# Mutations in a minibinder against 3,4-dihydroxy-2-butanone 4-phosphate synthase

The surface this binder covers is a patchwork of loops, helices and strands, where tyrosine, methionine and leucine side chains lie among charged ones. It belongs to 3,4-dihydroxy-2-butanone 4-phosphate synthase from Schizosaccharomyces pombe, an enzyme of riboflavin biosynthesis.

Target sequence: MLASIEEAVNDFRDGKFLIVLDDETRENEGDLIIAGCKVTTEQMAFLVRHSSGYVCVPMTGERLDSLEIPMMVDNNEDRMRTAYAVTLDYANGTTTGISAHDRALTTRQLANPEVTSPREFNRPGHIVPLRARDGGVLERDGHTEAAVDLCKLAGLPPVGAICELVREEDGLMSRFDDCISFGKKWGIKVITIESLKSYIKGRM

Starting binder, a helical protein of 81 residues: GEEELREAFRQMLREQYRADHPGEELTEEEVEAMLDIFMAYARGDEARTRELAREFWAEYPELKEEARLVLGMVDHWLRQR

The predicted pose of the binder on its target:
């Protein structure tokens, strides 16, 4: 059963995961999403265990620019149209950058407004920043924008962590029914980008 | 076409593996097996994708996490369009 946006935002503000489903006509997939400033080592381990492991960190263009994080070269020949930025590891307190500890720390420091120096991050690394459109889900209805909008609705720094849920049995991407079952199993609320868009429009 | 897509996935896979395991290379057999999964996925052939994935994980259990990671990259590329 899908949760209300208000209940989901309350969980998100408390540092709990959400499952966010995109348009059924596109991918019919769900991402685990959590506020970047809240993610613990244990939560990052949970995220990696139940997802593809390709952890992306959506953030505002303002945050990317302030940390001097450039976009990767857009290569339409590879048919990639993602807003990837150059990958990062936080320099202090990490080792290889790949562990749940290191990725959680990198994500939290990307979300930490007191971290202002570009030099605090090594490049490349193991966290993939994504540039969210300034208009959020109303401009682009992707998980990137949804994560940043959820952070803003929760009153948290506009930096999230996302990764695609996969099925335990075959490692393939979870579909609607898989995501509902996963949410029931782990006590994680499920929302859609469409309901998030409607909620945001209703507050304008 | 499909051959160009397969080569793009090959480059993605090899680059990611080298980043994750410096100084190591996947064998051609390992690469081709993973590419078969990614191509079935890109075609939307879920039954074939599941079959190939199960066979791959039985044969190469040590590469399960890398295959999941690169498939996530492939999926991310496809759904960001």
């Amino acid at each position: 059963m899908l949760a209300s946006i208000e209940e989901a935002v309350n969980d998100f503000r408390d540092g709990k995961f959400l499952i966010v489903l995109d348009d059924e006509t596109r991918e019919n997939e769900g991402d685990l999403i959590i506020a970047g400033c809240k993610v613990t080592t244990e939560q990052m381990a949970f995220l990696v265990r139940h997802s593809s492991g390709y952890v992306c960190v959506p953030m505002t263009g303002e945050r990317l620019d302030s940390l001097e994080i450039p976009m990767m070269v857009d290569n339409n020949e590879d048919r990639m149209r993602t807003a990837y930025a150059v990958t990062l590891d936080y320099a202090n307190g990490t080792t290889t950058g790949i562990s749940a500890h290191d990725r959680a720390l990198t994500t939290r420091q990307l979300a930490n407004p007191e971290v202002t120096s570009p030099r605090e991050f090594n490049r490349p690394g193991h966290i993939v920043p994504l540039r969210a459109r300034d208009g959020g889900v109303l401009e682009r209805d992707g998980h990137t924008e949804a994560a940043v909008d959820l952070c803003k609705l929760a009153g948290l720094p506009p930096v999230g962590a996302i990764c695609e849920l996969v099925r335990e049995e075959d490692g393939l991407m979870s579909r609607f029914d898989d995501c509902i079952s996963f949410g029931k199993k782990w006590g994680i609320k499920v929302i859609t980008i469409e309901s998030l868009k409607s909620y945001i429009k209703g507050r304008m | 076409g499909e051959e160009e897509l397969r080569e793009a996935f090959r480059q993605m896979l090899r680059e990611q593996y080298r980043a994750d395991h410096p100084g190591e290379e996947l064998t051609e057999e390992e690469v081709e097996a993973m590419l078969d999964i990614f191509m079935a996925y890109a075609r939307g052939d879920e039954a074939r994708t599941r079959e190939l994935a199960r066979e791959f994980w039985a044969e190469y259990p040590e590469l399960k996490e890398e295959a999941r990671l690169v498939l996530g990259m492939v999926d991310h590329w496809l759904r960001q369009r």

All structures here are computer models, and every effect on binding is predicted from them rather than measured. Each design is compared with the working design, meaning the best one so far.

## Gln80 to Arg

Is Gln80 to Arg, in the binder's fourth helix, worth pursuing for binding?

Prediction: Not for binding; it is about unchanged. Glutamine hydrogen-bonds to target Arg140, whereas arginine, in a shifted pose, forms a salt bridge with target Asp78 and rests against Tyr84. The exchange appears to balance out, and the starting binder remains the working design.

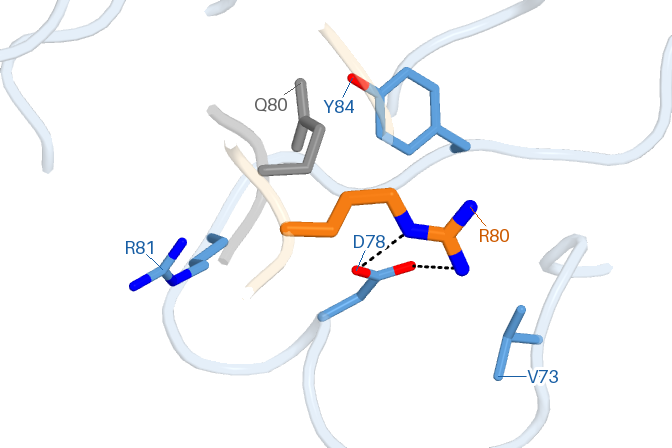
Gln80 to Arg, with the old binder overlaid on the new pose, the old side chain gray, the new one orange, and target residues including Asp78 and Tyr84 blue. Only one of the repeated predictions is pictured each time, with dashes for its possible hydrogen bonds; the text follows the consensus of the predictions, so the two can differ.

## Leu71 to His

Does Leu71 to His give this binder better affinity than the working design has?

Prediction: No, slightly poorer affinity. This fourth-helix leucine only grazes target Gly171, Leu172 and Met173. Polar histidine may suit that nonpolar stretch less well, but the variant has no reliable modelled pose to confirm it. Leucine stays.

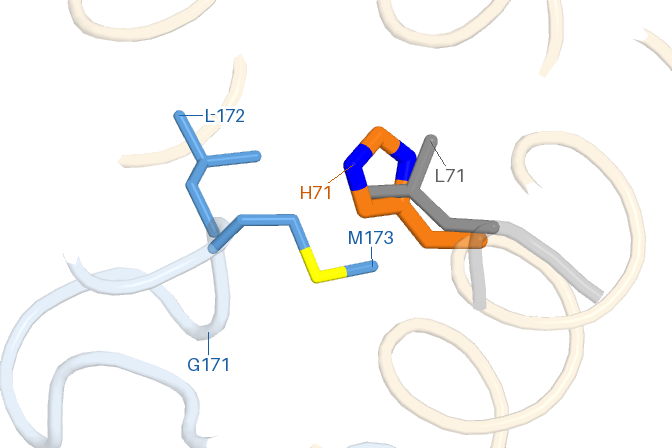
Leu71 to His beside target Gly171, Leu172 and Met173.

## Met73 to Leu

Which tag fits Met73 to Leu: better, worse or tie?

Prediction: Worse. Methionine reaches from the fourth helix to lie against target Tyr54. Shorter, branched leucine may fit the ring less easily, although the model cannot place this variant with confidence. Methionine is kept.

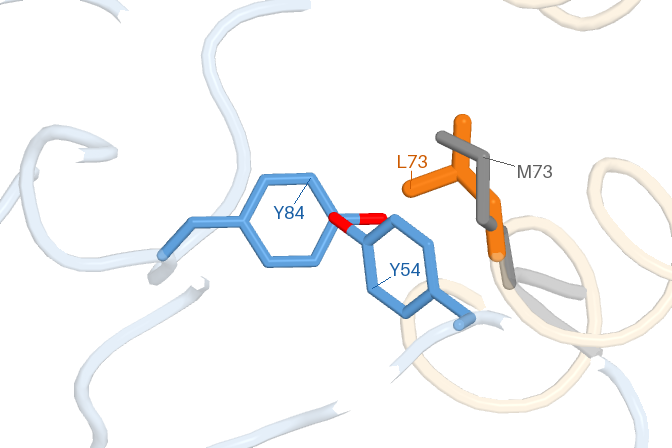
Met73 to Leu with target Tyr54 and Tyr84.

## Ala19 to Arg and Arg68 to Lys

Would I regret ordering Ala19 to Arg together with Arg68 to Lys, binding-wise?

Prediction: No, the pair improves binding. In the first helix, Ala19 has no lasting contact, while the much longer arginine hydrogen-bonds to the backbone of target Gly125. In the fourth helix, Lys68 preserves the hydrogen bonds to the backbone of target Arg49 and Ser51 and adds packing against Val166. Binder Arg79 also gains a salt bridge with target Glu27. This comparison cannot divide the credit, and both mutations enter the working design.

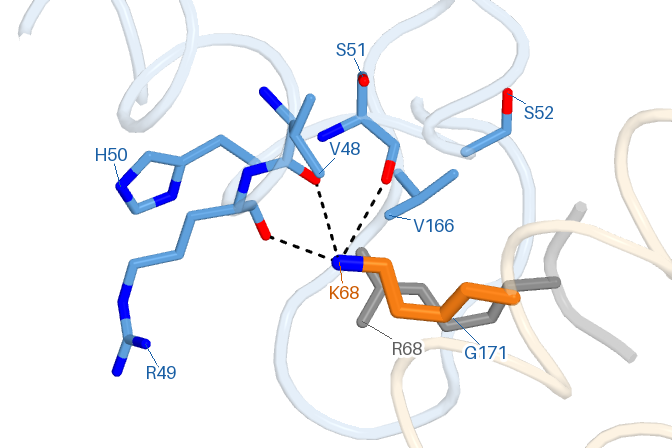
Arg68 to Lys among target residues including Arg49, Ser51 and Val166.

## Asp20 to Ile

Is the Asp20 to Ile variant worth pursuing?

Prediction: Not for binding, which stays about the same. Either side chain at this first-helix position touches target Ile98. Isoleucine seems the more natural partner, but it adds no contact of its own, and binder Arg79 loses its bridge to target Glu27. Aspartate remains.

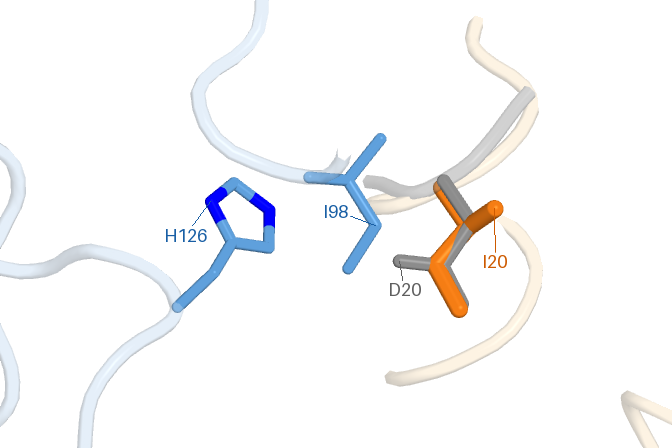
Asp20 to Ile near target Ile98 and His126.

## Arg19 to Ala

Does Arg19 to Ala, with binder Lys68 left in place, give better affinity?

Prediction: No, poorer affinity. Alanine cannot make the hydrogen bond to the backbone of target Gly125. The pose shifts, and binder Trp57 leaves target Asp170 and Gly171. This suggests that Arg19 contributes to the earlier pair's gain, perhaps by steadying the binder's orientation, and it is retained.

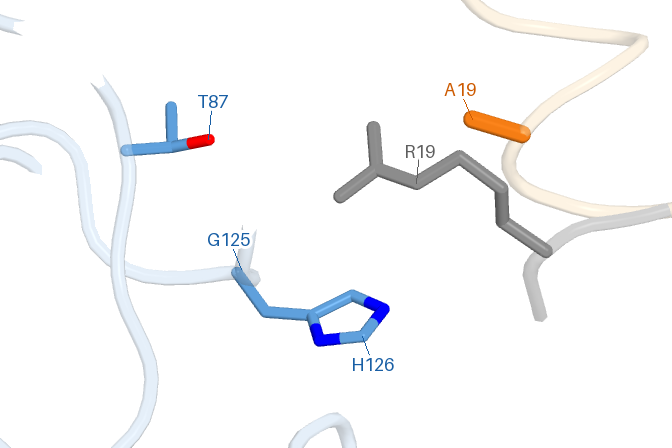
Arg19 to Ala with target Thr87, Gly125 and His126.

## Arg50 to Trp

Is Arg50 to Trp, in the binder's third helix, better, worse or a tie?

Prediction: Worse. Arginine forms a salt bridge with target Asp170, though it also sits near the like charge of target Arg167. Tryptophan keeps the packing against target Asp170 and Leu172 but gives up the bridge, and the binder shifts. The charge pair seems to matter more than relief from repulsion, so arginine stays.

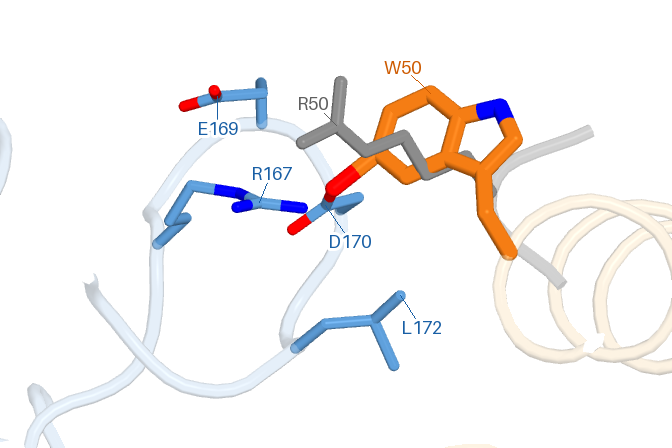
Arg50 to Trp beside target Arg167, Glu169, Asp170 and Leu172.

## Leu69 to Asp

Is Leu69 to Asp something I'd regret ordering?

Prediction: Probably; binding gets far worse. This fourth-helix leucine presses against target Tyr54, and its backbone hydrogen-bonds to that of target Ser52. The aspartate variant yields no trustworthy pose. A likely reason is that a short, charged side chain is costly to bury against an aromatic ring. The mutation is dropped.

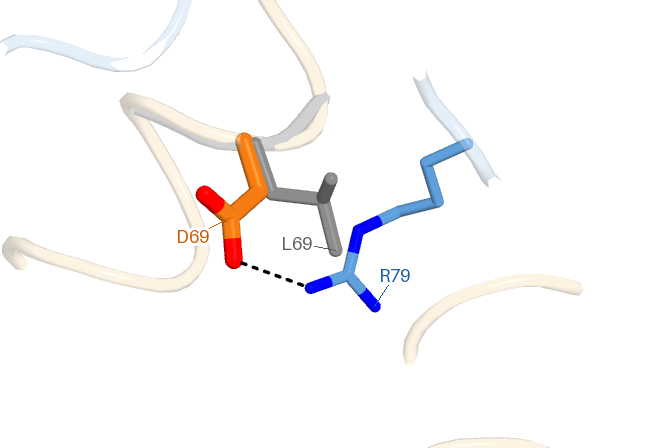
Leu69 to Asp with target Arg79, the old binder overlaid on the new pose.

## Gln80 to Ile

Is Gln80 to Ile worth following up for binding?

Prediction: No, it binds worse. In the current working design, Gln80 lies against target Tyr84 and makes a backbone hydrogen bond to target Arg81. Isoleucine does both too, so the local contacts do not explain the result. Elsewhere, binder Arg79 loses its bridge to target Glu27, but that also happens with Asp20 to Ile at no clear cost. Isoleucine is not adopted.

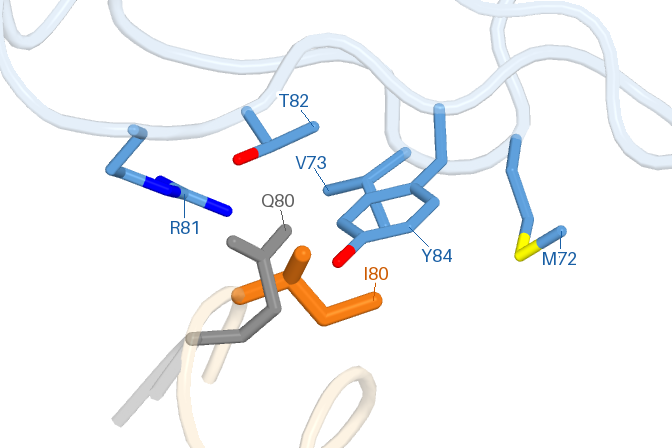
Gln80 to Ile among target residues including Arg81 and Tyr84.

## Thr49 to Glu

Does Thr49 to Glu raise affinity above that of the working design?

Prediction: No, affinity is far poorer. Threonine, in the third helix, sits against target Leu172. Glutamate would bring a longer, negatively charged side chain to that nonpolar contact, on a loop that also carries target Glu169 and Asp170. This mismatch is an inference, since the variant's placement is uncertain. Threonine is kept.

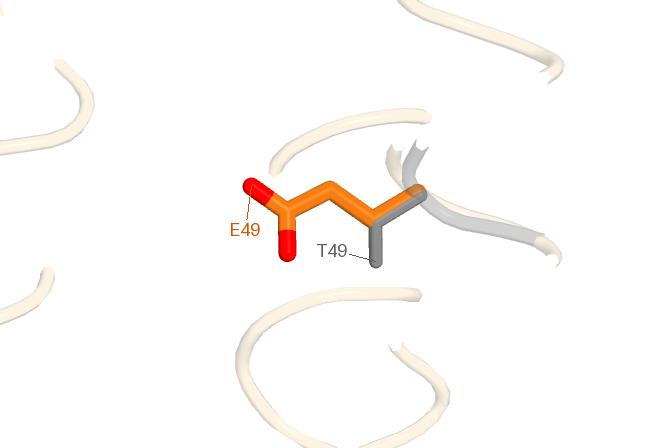
Thr49 to Glu, with the old binder overlaid on the new pose and no target residue near enough to draw.

## Ala53 to Gly and Gly72 to Ala

How should Ala53 to Gly combined with Gly72 to Ala be tagged: better, worse or tie?

Prediction: Worse. Third-helix Ala53 brushes target Asp170, and fourth-helix Gly72 lightly touches target Ser52, Glu164 and Met173. No dependable pose emerges for the pair. Glycine may loosen one helix while alanine crowds the interface at the other, but this design cannot separate the two. Neither is carried forward.

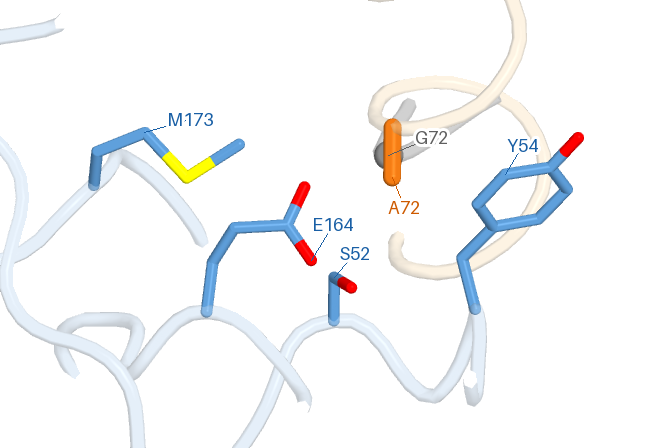
Gly72 to Ala in the double mutant, with target Ser52, Tyr54, Glu164 and Met173.

## Gly72 to Ala

Would I regret ordering Gly72 to Ala by itself?

Prediction: Probably; binding gets worse. Alanine makes only glancing contact with target Ser52, Tyr54 and Glu164. Farther away, binder Arg19, Thr49 and Trp57 lose their respective contacts with target Gly125, Leu172 and Gly171, while some others form. The added methyl group may alter how the helix settles, though no direct clash is evident. Glycine stays.

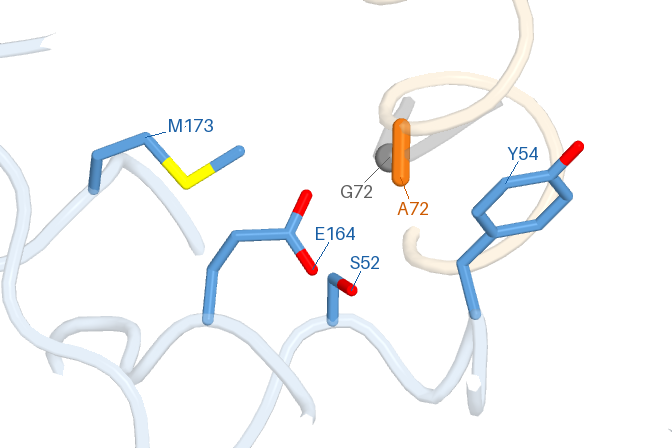
Gly72 to Ala alone, with target Ser52, Tyr54, Glu164 and Met173.

## His76 to Val

Is His76 to Val, in the binder's fourth helix, worth pursuing for binding?

Prediction: Yes, it binds far better. Histidine lies against target Tyr54 and Tyr84 and hydrogen-bonds to Tyr84 and Glu164. Valine gives up those bonds and nestles against target Tyr54 and Cys56. The pose shifts, bringing binder Met12 onto target Tyr84 and binder Tyr41 to target Glu29 and Met173.

A buried polar group must shed its water, and its hydrogen bonds do not always repay that cost, which may be why a compact nonpolar residue is favored here. Val76 joins the working design.

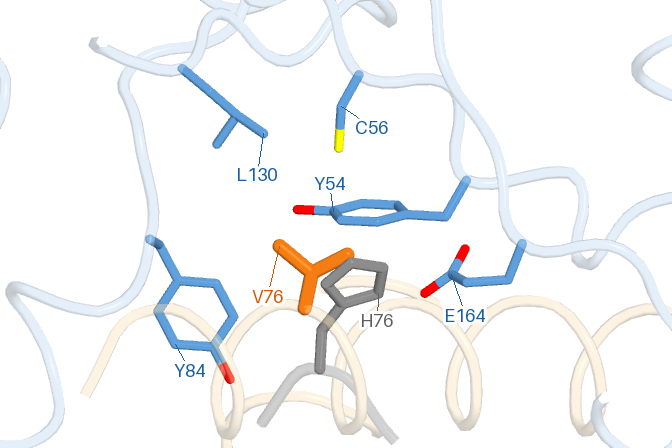
His76 to Val with target Tyr54, Cys56, Tyr84, Leu130 and Glu164.

## Gln80 to Tyr

Does Gln80 to Tyr give better affinity than the working design has?

Prediction: Yes, slightly better affinity. With binder Val76 present, Gln80 touches target Leu130. Tyrosine keeps that contact, extends to target Ala83 and Arg140, and hydrogen-bonds to Thr144. Its ring and hydroxyl plausibly suit this partly polar patch, while the loss of binder Arg79's hydrogen bond to target His143 may limit the gain. Tyr80 is carried forward.

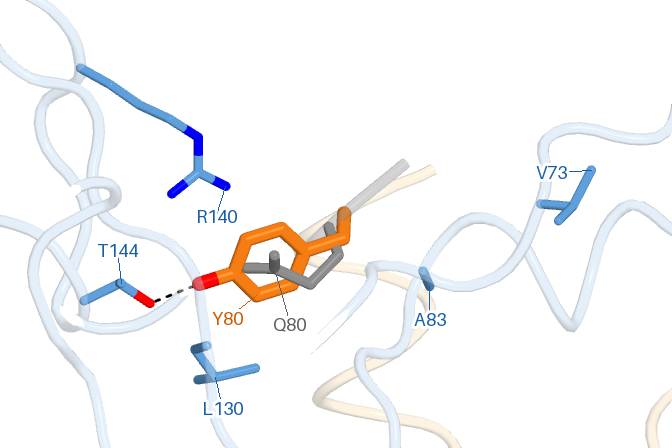
Gln80 to Tyr with target Val73, Ala83, Leu130, Arg140 and Thr144.

## The resulting binder

The best design overall carries Ala19 to Arg, Arg68 to Lys, His76 to Val and Gln80 to Tyr. It is predicted to bind far better than the starting binder, with moderate confidence in the modelled interface.

Final sequence: GEEELREAFRQMLREQYRRDHPGEELTEEEVEAMLDIFMAYARGDEARTRELAREFWAEYPELKEEAKLVLGMVDVWLRYR

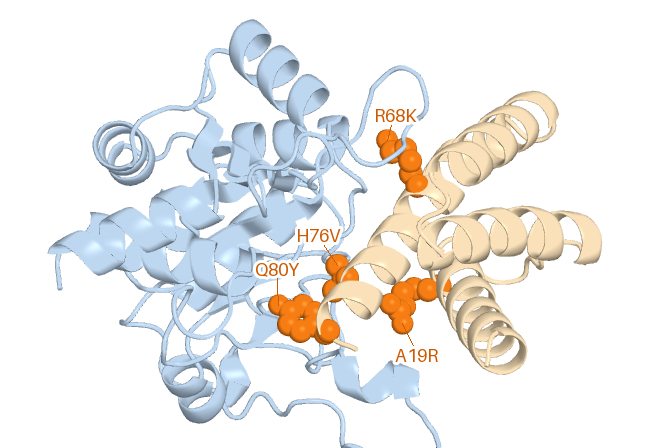
The whole final complex, with the target pale blue, the binder pale orange and the side chains that differ from the start as orange spheres.

## What does this target want from a binder?

The predictions favor a nonpolar face on the fourth helix, with binder Leu69, Met73 and Val76 gathered around target Tyr54 and glycine kept at binder position 72. At position 80, tyrosine helps slightly, arginine ties and isoleucine hurts, although each is tested in a different working design.

On the third helix, they favor uncharged Thr49 against target Leu172 and positive Arg50 paired with target Asp170. Arginine also beats alanine at binder position 19 where the two are compared, though its backbone contact is absent from the final model. The separate value of binder Lys68 is unresolved.

The changes most worth avoiding are acidic residues at binder positions 49 and 69, which bring the largest predicted losses. Tryptophan at 50, alanine at 72, leucine at 73 and, more mildly, histidine at 71 are also disfavored.